# Designing a minibinder against an RlpA family protein

The surface covered by the binder is a patch of strands and loops on a septal ring lytic transglycosylase of the RlpA family, from Paracraurococcus. Hydrophobic side chains and glycines lie there alongside charged residues. All structures and binding effects described here come from computation, not from measurement.

Target sequence: MRRYLGVLLVGLAALATGPAEAYQQGIASWYGSRLEGRRMANGERFYRRAPYCAHRSLPLGTRIQVRNLDTRKAATCLVTDRGPYRIGRIVDVSEAVARRIGLRSVGIAPARIIVVARR

Starting binder, 93 residues: MKVKVKKFSKKEFKKLIKKARKELEKLKKKFGDKYDQVYRIMKIVLDEMEKSKMPIPIVLSDFVDVLKFLLRRPNLPEDYIEFFEEMMRLVVV

Structure prediction before any mutation:
Amino acid sequence: MRRYLGVLLVGLAALATGPAEAYQQGIASWYGSRLEGRRMANGERFYRRAPYCAHRSLPLGTRIQVRNLDTRKAATCLVTDRGPYRIGRIVDVSEAVARRIGLRSVGIAPARIIVVARR
Amino acid sequence: MKVKVKKFSKKEFKKLIKKARKELEKLKKKFGDKYDQVYRIMKIVLDEMEKSKMPIPIVLSDFVDVLKFLLRRPNLPEDYIEFFEEMMRLVVV
């Protein structure tokens, strides 16, 4: 029997082959500092200074641009984790990303997500 | 958030969502794309409330948090403010 090495990867690639850029709008927040070092859904440990984000359904490894609609600032993060699960929240970002987009001090803000093309 | 929410039956919860959707669409019709950010947040929230499998009090608590967030937005027209405040009165003890 041949290996089915590509079946799961093909399935993941199929999910990743949606529109090169997709809009999602909602509320962004950022990870609290007490999550430092905890294991993320991708199996790696969370570091608040790394450009990480959580999303409910985008494939792990997806790069997204998060734009804070109040500041108009944007930054890219890697989807490494699942959540947030609070109603209306579409993304949690690391502290580093929150600082770059002006989210750190206010804690939550209206935001837009664009999926960055992976190639 | 520690705000106390009213007890809702399943039927009352569905009616709240239906009422909120109806009012939201009236506001969208009136203002077009001018307040589209607020419209889109509220649309997503109502969709998520309807499909949520969490206990109703938890969902309503999250809803109140969103309403408070929206009420803090600058430059809302009075109609949107009145809508969010009415939703608060229906939900908060």
């Amino acid at each position: 029997m041949r290996r089915y090495l590509g079946v799961l990867l093909v399935g993941l690639a199929a999910l990743a082959t949606g529109p090169a850029e997709a809009y999602q709008q909602g509320i962004a927040s950022w990870y609290g500092s007490r999550l430092e070092g905890r294991r993320m859904a991708n199996g790696e440990r969370f570091y608040r200074r790394a450009p990480y984000c959580a999303h409910r359904s985008l494939p792990l490894g997806t790069r997204i641009q998060v734009r804070n609609l109040d500041t108009r600032k944007a930054a890219t993060c890697l989807v490494t984790d699942r959540g947030p699960y609070r109603i209306g929240r579409i993304v949690d970002v690391s502290e580093a990303v929150a600082r770059r987009i002006g989210l750190r001090s206010v804690g939550i803000a209206p935001a837009r997500i664009i999926v960055v093309a992976r190639r | 958030m520690k705000v106390k929410v009213k007890k809702f039956s399943k039927k009352e919860f569905k009616k709240l969502i239906k009422k909120a959707r109806k009012e939201l669409e009236k506001l969208k019709k009136k203002f077009g794309d001018k307040y589209d950010q607020v419209y889109r947040i509220m649309k997503i929230v109502l969709d998520e409330m309807e499909k949520s499998k969490m206990p109703i009090p938890i969902v309503l608590s999250d809803f109140v948090d969103v309403l408070k967030f929206l009420l803090r937005r600058p430059n809302l027209p009075e109609d949107y403010i009145e809508f969010f405040e009415e939703m608060m009165r229906l939900v908060v003890v």

The binder meets the target through helix 2, helix 3 and a following loop. On helix 2, Gln37, Arg40 and Ile41 touch the target's strands, while Val45, Glu48 and Met49 gather around the target's Ile87. Helix 3 presents Asp62 and Asp65 to the target's Arg86, and Arg73 in the binder's loop pairs with the target's Asp70.

Each mutant carries one or more swaps in the binder and is compared with the working design, the best sequence up to that point.

## 1. R40M/F69H

Relative to the starting design, R40M/F69H improves predicted binding. On helix 2, Arg40 lies against the target's Gln25, whereas Met40 packs on the target's Leu69 and Pro110, plausible partners for a flexible, nonpolar side chain. On helix 3, Phe69 covers the target's Ile27, Ile108, Ala109 and Pro110; the smaller, more polar His69 rests on the target's Gly107 and Ile108.

The binder also shifts, so that its Ile41 leaves the target's Gly26 and gains Ile108 and Ala109. Neither swap can be credited alone. Both enter the working design.

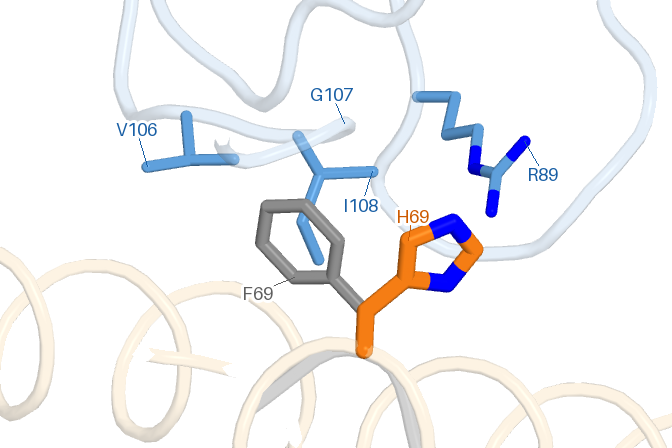
F69H near the target's Gly107 and Ile108, with the old binder laid onto the new pose; the old side chain is gray, the new one orange and the target's residues blue. Each close-up shows one of several predicted models, with close polar atoms joined by dashes; the text counts only contacts that most of the models share.

## 2. R73W

R73W appears, in the model, to impair binding severely. The binder's loop residue Arg73 forms a salt bridge with the target's Asp70, packs on its Val106 and hydrogen-bonds to the backbone of its Ile108. With tryptophan, the binder cannot be placed reliably. A rigid, neutral ring probably cannot replace a long side chain with a charged tip, and the working design keeps Arg73.

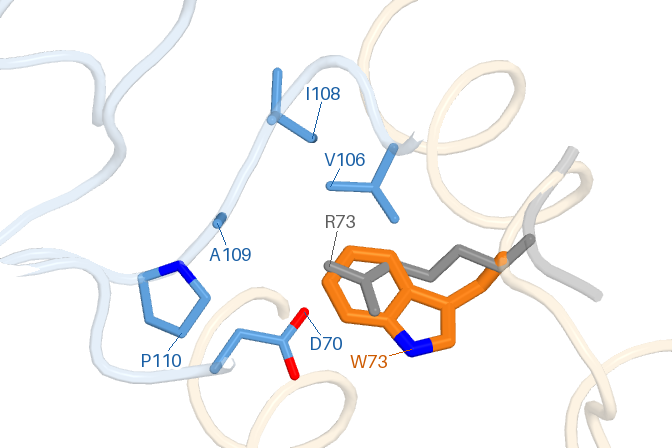
R73W beside the target's Asp70, Val106 and Ile108, with the mutant laid onto the earlier pose.

## 3. F63L

Note that F63L is expected to leave the complex about as strong as before. Phe63, on helix 3, only grazes the target's Ile87, and Leu63 has no consistent contact with the target. There seems to be little interface here to lose, and the swap is not adopted.

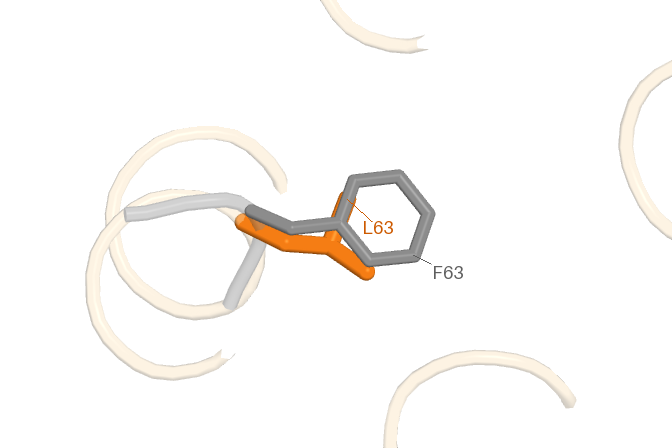
F63L, with no target residue close enough to be drawn.

## 4. E48A/R73K

The E48A/R73K mutant is predicted to bind worse and is dropped. Glu48, on helix 2, packs on the target's Ile87 and Gly88, while alanine reaches only Ile87. The binder's Lys73 keeps the salt bridge to the target's Asp70 but loses the Val106 contact and the backbone hydrogen bond. The binder's Ile41 also lets go of the target's Ile108 and Ala109. Lysine may be too poor a mimic of arginine, although this pair cannot separate the two effects.

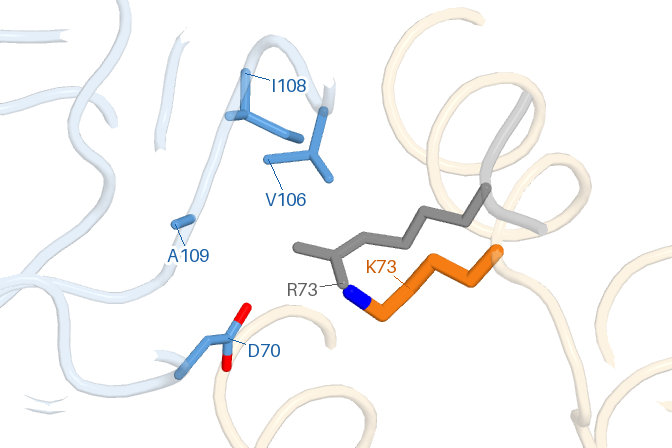
R73K with the target's Asp70, Val106, Ile108 and Ala109.

## 5. E48D/D62E

With E48D/D62E, binding is expected to fall far below that of the working design. Asp62, on helix 3, packs on the target's Arg86 and Ile87, forms a salt bridge with the former and hydrogen-bonds to the backbone of the latter. The mutant shortens the acid at position 48 and lengthens the one at 62, and no trustworthy pose emerges. Both charges are conserved, which suggests that reach matters at one or both positions. The pair is discarded.

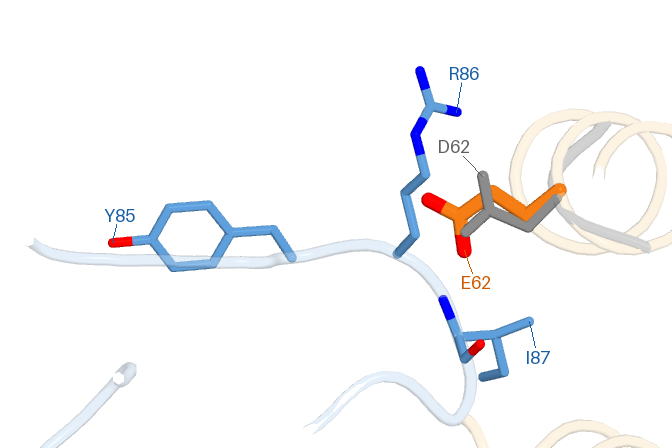
D62E near the target's Tyr85, Arg86 and Ile87, with the mutant laid onto the earlier pose.

## 6. E48R/H69A

For predicted binding, E48R/H69A is very harmful. The binder's Arg48 still packs on the target's Ile87, but it loses Gly88 and brings a positive charge close to the target's Arg56. The binder's Ala69 keeps the target's Ile108 and loses Gly107, and the salt bridge from the binder's Asp65 to the target's Arg89 disappears. Repulsion and reduced packing may both contribute. Neither swap is kept.

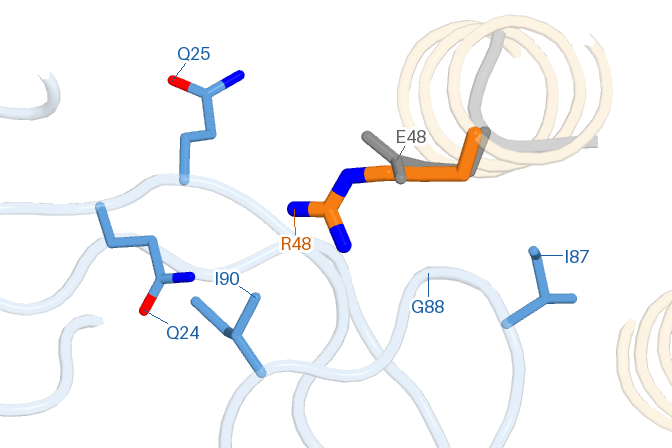
E48R with the target's Gln25, Ile87, Gly88 and Ile90.

## 7. D62E

With D62E alone, computed binding deteriorates relative to the working design. The binder's Glu62 preserves the packing and the salt bridge with the target's Arg86, but loses the hydrogen bond to the Ile87 backbone. Elsewhere, the binder's Ile41, Glu48 and Arg73 lose touch with the target's Ile108, Gly88 and Val106, respectively.

The extra methylene probably prevents the carboxylate from serving both partners at once, so Asp62 stays. The loss is milder than in mutant 5, hinting that E48D added to the damage there.

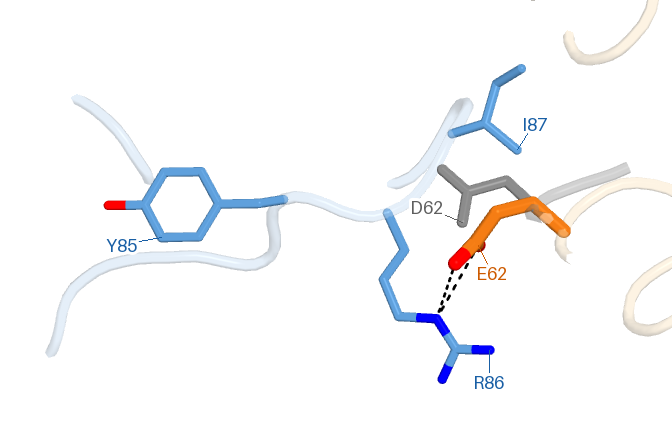
D62E with the target's Tyr85, Arg86 and Ile87.

## 8. I41R/D62N

I41R/D62N appears to weaken the modelled complex greatly. Ile41, on helix 2, normally packs on the target's Ile108, Ala109 and Pro110. Arginine brings a charge to that nonpolar patch, while asparagine at binder position 62 removes the charge facing the target's Arg86. The binder adopts a different pose, in which neither new residue holds a stable contact. Either swap could be responsible, and both are rejected.

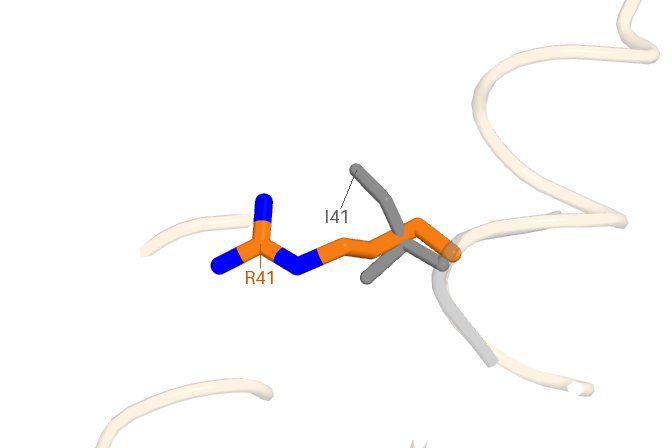
I41R, with the old binder laid onto the new pose and no target residue near enough to be drawn.

## 9. R73K

On its own, R73K is expected to weaken the complex sharply. The model no longer settles on a dependable pose, although lysine retains the positive charge. Arginine's broad guanidinium group offers more hydrogen-bonding directions, which may let it engage the target's Asp70 and Ile108 backbone together. The contacts do not explain why this swap fares worse alone than with E48A in mutant 4. Arg73 remains.

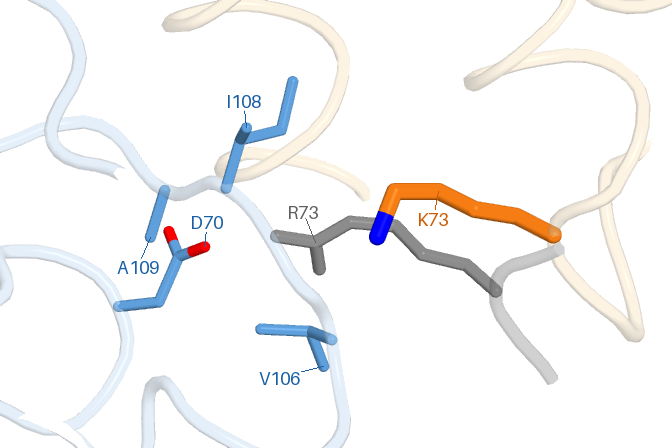
R73K beside the target's Asp70, Val106, Ile108 and Ala109.

## 10. Q37L/E48Q

The Q37L/E48Q mutant binds worse in the prediction and is set aside. Gln37, on helix 2, packs on the target's Asp70 and Pro110; leucine trades both for the target's Leu69. The binder's Gln48 keeps the target's Ile87 and hydrogen-bonds to the Gly88 backbone.

The pose shifts, however. The binder's Met40 and Ile44 gain the target's Gln25, but Met40 loses the target's Pro110, and the binder's Ile41 loses the target's Ile108 and Ala109. The new contacts apparently do not repay the lost hydrophobic packing.

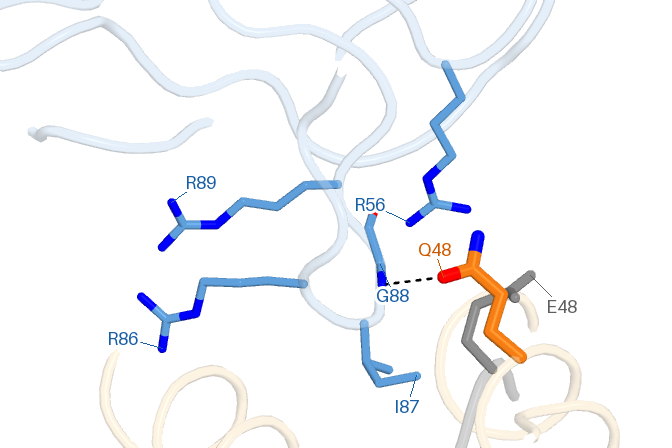
E48Q with the target's Arg56, Ile87 and Gly88.

## 11. V45T/E48A

Once V45T/E48A is introduced, binding is expected to rise above that of the working design. At position 45 on helix 2, threonine merely brushes the target's Ile27 and Ile87, as valine does. The binder's Ala48 keeps the packing on the target's Ile87 and gives up Gly88.

These contacts do not account for the gain. Alanine favors helices and may be all the side chain needed here, but neither swap is tested alone. The result does point toward R73K as the liability in mutant 4. V45T and E48A both join the working design.

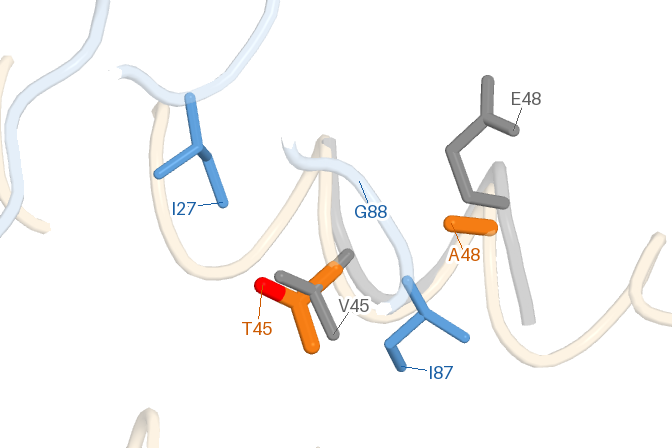
V45T/E48A with the target's Ile27, Ile87 and Gly88.

## 12. D62F

For binding in the model, D62F is highly damaging. Phenylalanine can supply neither the salt bridge to the target's Arg86 nor the hydrogen bond to its Ile87 backbone. The binder takes a different pose, with Phe62 making no lasting contact. This single swap supports the view that Asp62 anchors the pose, and the aspartate is retained.

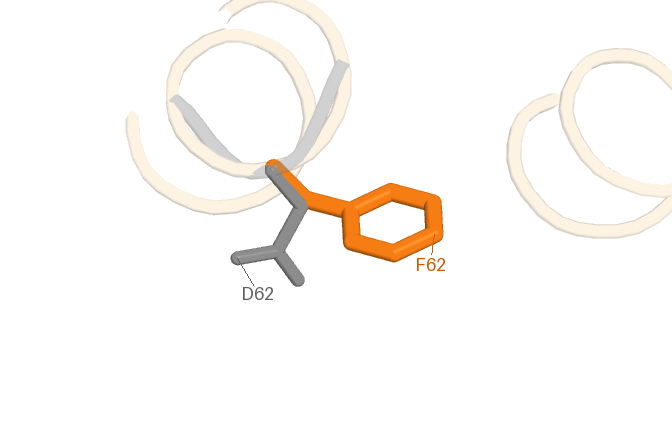
D62F, with the old binder laid onto the new pose and no target residue within drawing range.

## 13. I41V/D62A

Relative to the working design, I41V/D62A causes a large drop in predicted binding. Valine shortens the side chain facing the target's Ile108, Ala109 and Pro110, and alanine removes the carboxylate facing the target's Arg86 and Ile87. The pose changes and neither residue stays in contact. Losing Asp62 could be explanation enough, so we learn little about valine. The pair is not carried forward.

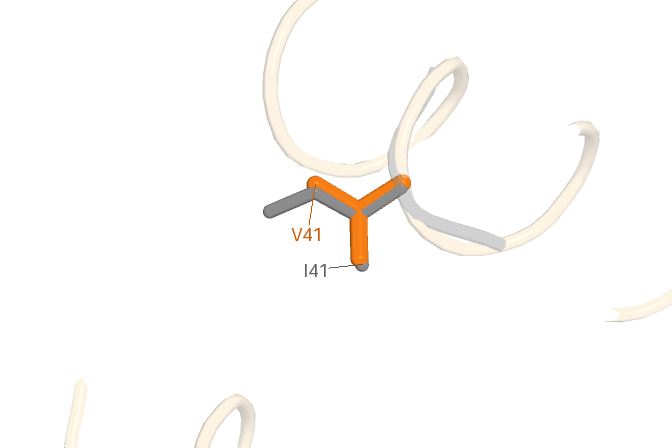
I41V, with the old binder laid onto the new pose and no target residue close enough to be shown.

## 14. I41L/D62R

I41L/D62R appears to impair predicted binding heavily. Leucine keeps binder position 41 hydrophobic but changes its branching, while arginine at 62 reverses the charge that pairs with the target's Arg86. Again the binder lies differently, and both positions lose their regular contacts. Charge reversal is the likelier cause, though leucine's effect is not isolated. The working design is unchanged.

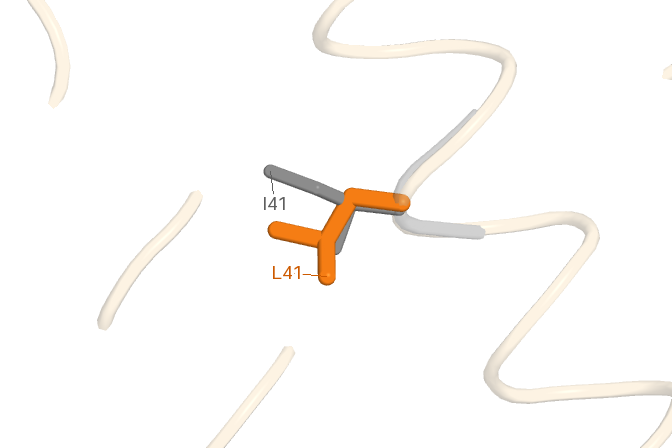
I41L, with the old binder laid onto the new pose and no target residue near enough to appear.

## 15. D65T/V66I

Note that D65T/V66I is expected to weaken the complex. Asp65, on helix 3, forms salt bridges with the target's Arg86 and Arg89, whereas threonine scarcely reaches either. Next to it, the binder's Val66 skims the target's Ile108, and isoleucine adds only faint contacts with the target's Ile27 and Ile87. The lost salt bridges probably outweigh so little added packing, and neither swap is adopted.

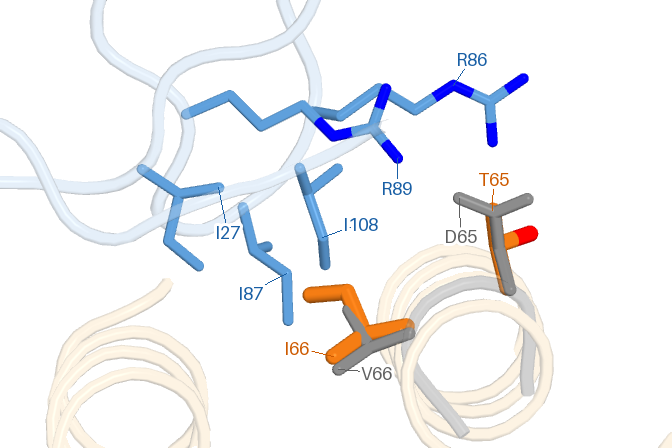
D65T/V66I with the target's Ile27, Arg86, Ile87, Arg89 and Ile108.

## 16. Q37A

The Q37A mutant is predicted to bind better and is kept. On helix 2, alanine packs on the target's Asp70 and Pro110 just as glutamine does, and the binder's Met40 picks up a contact with the target's Leu69. A small, helix-favoring residue may let this part of the helix settle more snugly. That reading also fits mutant 10, where the bulkier leucine accompanies a shifted pose.

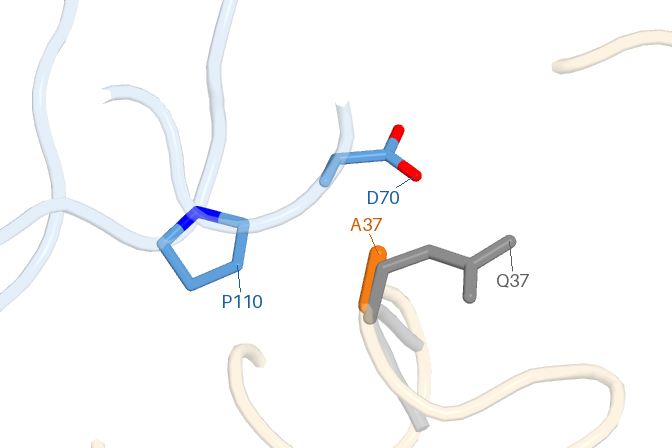
Q37A with the target's Asp70 and Pro110.

## What this target wants from a binder

The best design overall is mutant 16, which carries Q37A/R40M/V45T/E48A/F69H. It is predicted to bind far better than the starting design, with a confidently modelled interface.

Final binder: MKVKVKKFSKKEFKKLIKKARKELEKLKKKFGDKYDAVYMIMKITLDAMEKSKMPIPIVLSDFVDVLKHLLRRPNLPEDYIEFFEEMMRLVVV

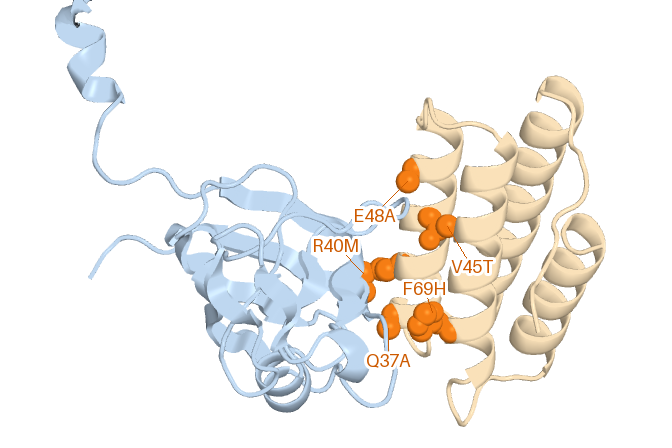
The whole final complex, with the target in pale blue, the binder in pale orange and the side chains that differ from the start as orange spheres.

The predictions favor precisely fitted charged residues at the interface. Binder position 62 calls for aspartate, to engage the target's Arg86 and Ile87 backbone, and position 73 for arginine, to pair with the target's Asp70 and pack on its Val106. An acid at binder position 65 also seems useful against the target's Arg86 and Arg89.

Along helix 2, the predictions favor mainly nonpolar packing. Ala37, Met40 and Ile41 together cover the target's Leu69, Asp70 and the stretch from Ile108 to Pro110. The binder's Ile44 lies on the target's Gly26, Ile27 and Gly88, and its Ala48 and Met49 meet the target's Ile87. On helix 3, His69 rests on the target's Gly107 and Ile108. Among these, only Ala37 has a benefit shown by a single swap, and Ile41 is never varied apart from Asp62.

The predictions argue against replacing Asp62 or Arg73, even with a residue of the same charge. They also suggest avoiding a positive charge near the target's Arg56, and any shift that draws the binder's Ile41 off the target's Ile108 and Ala109.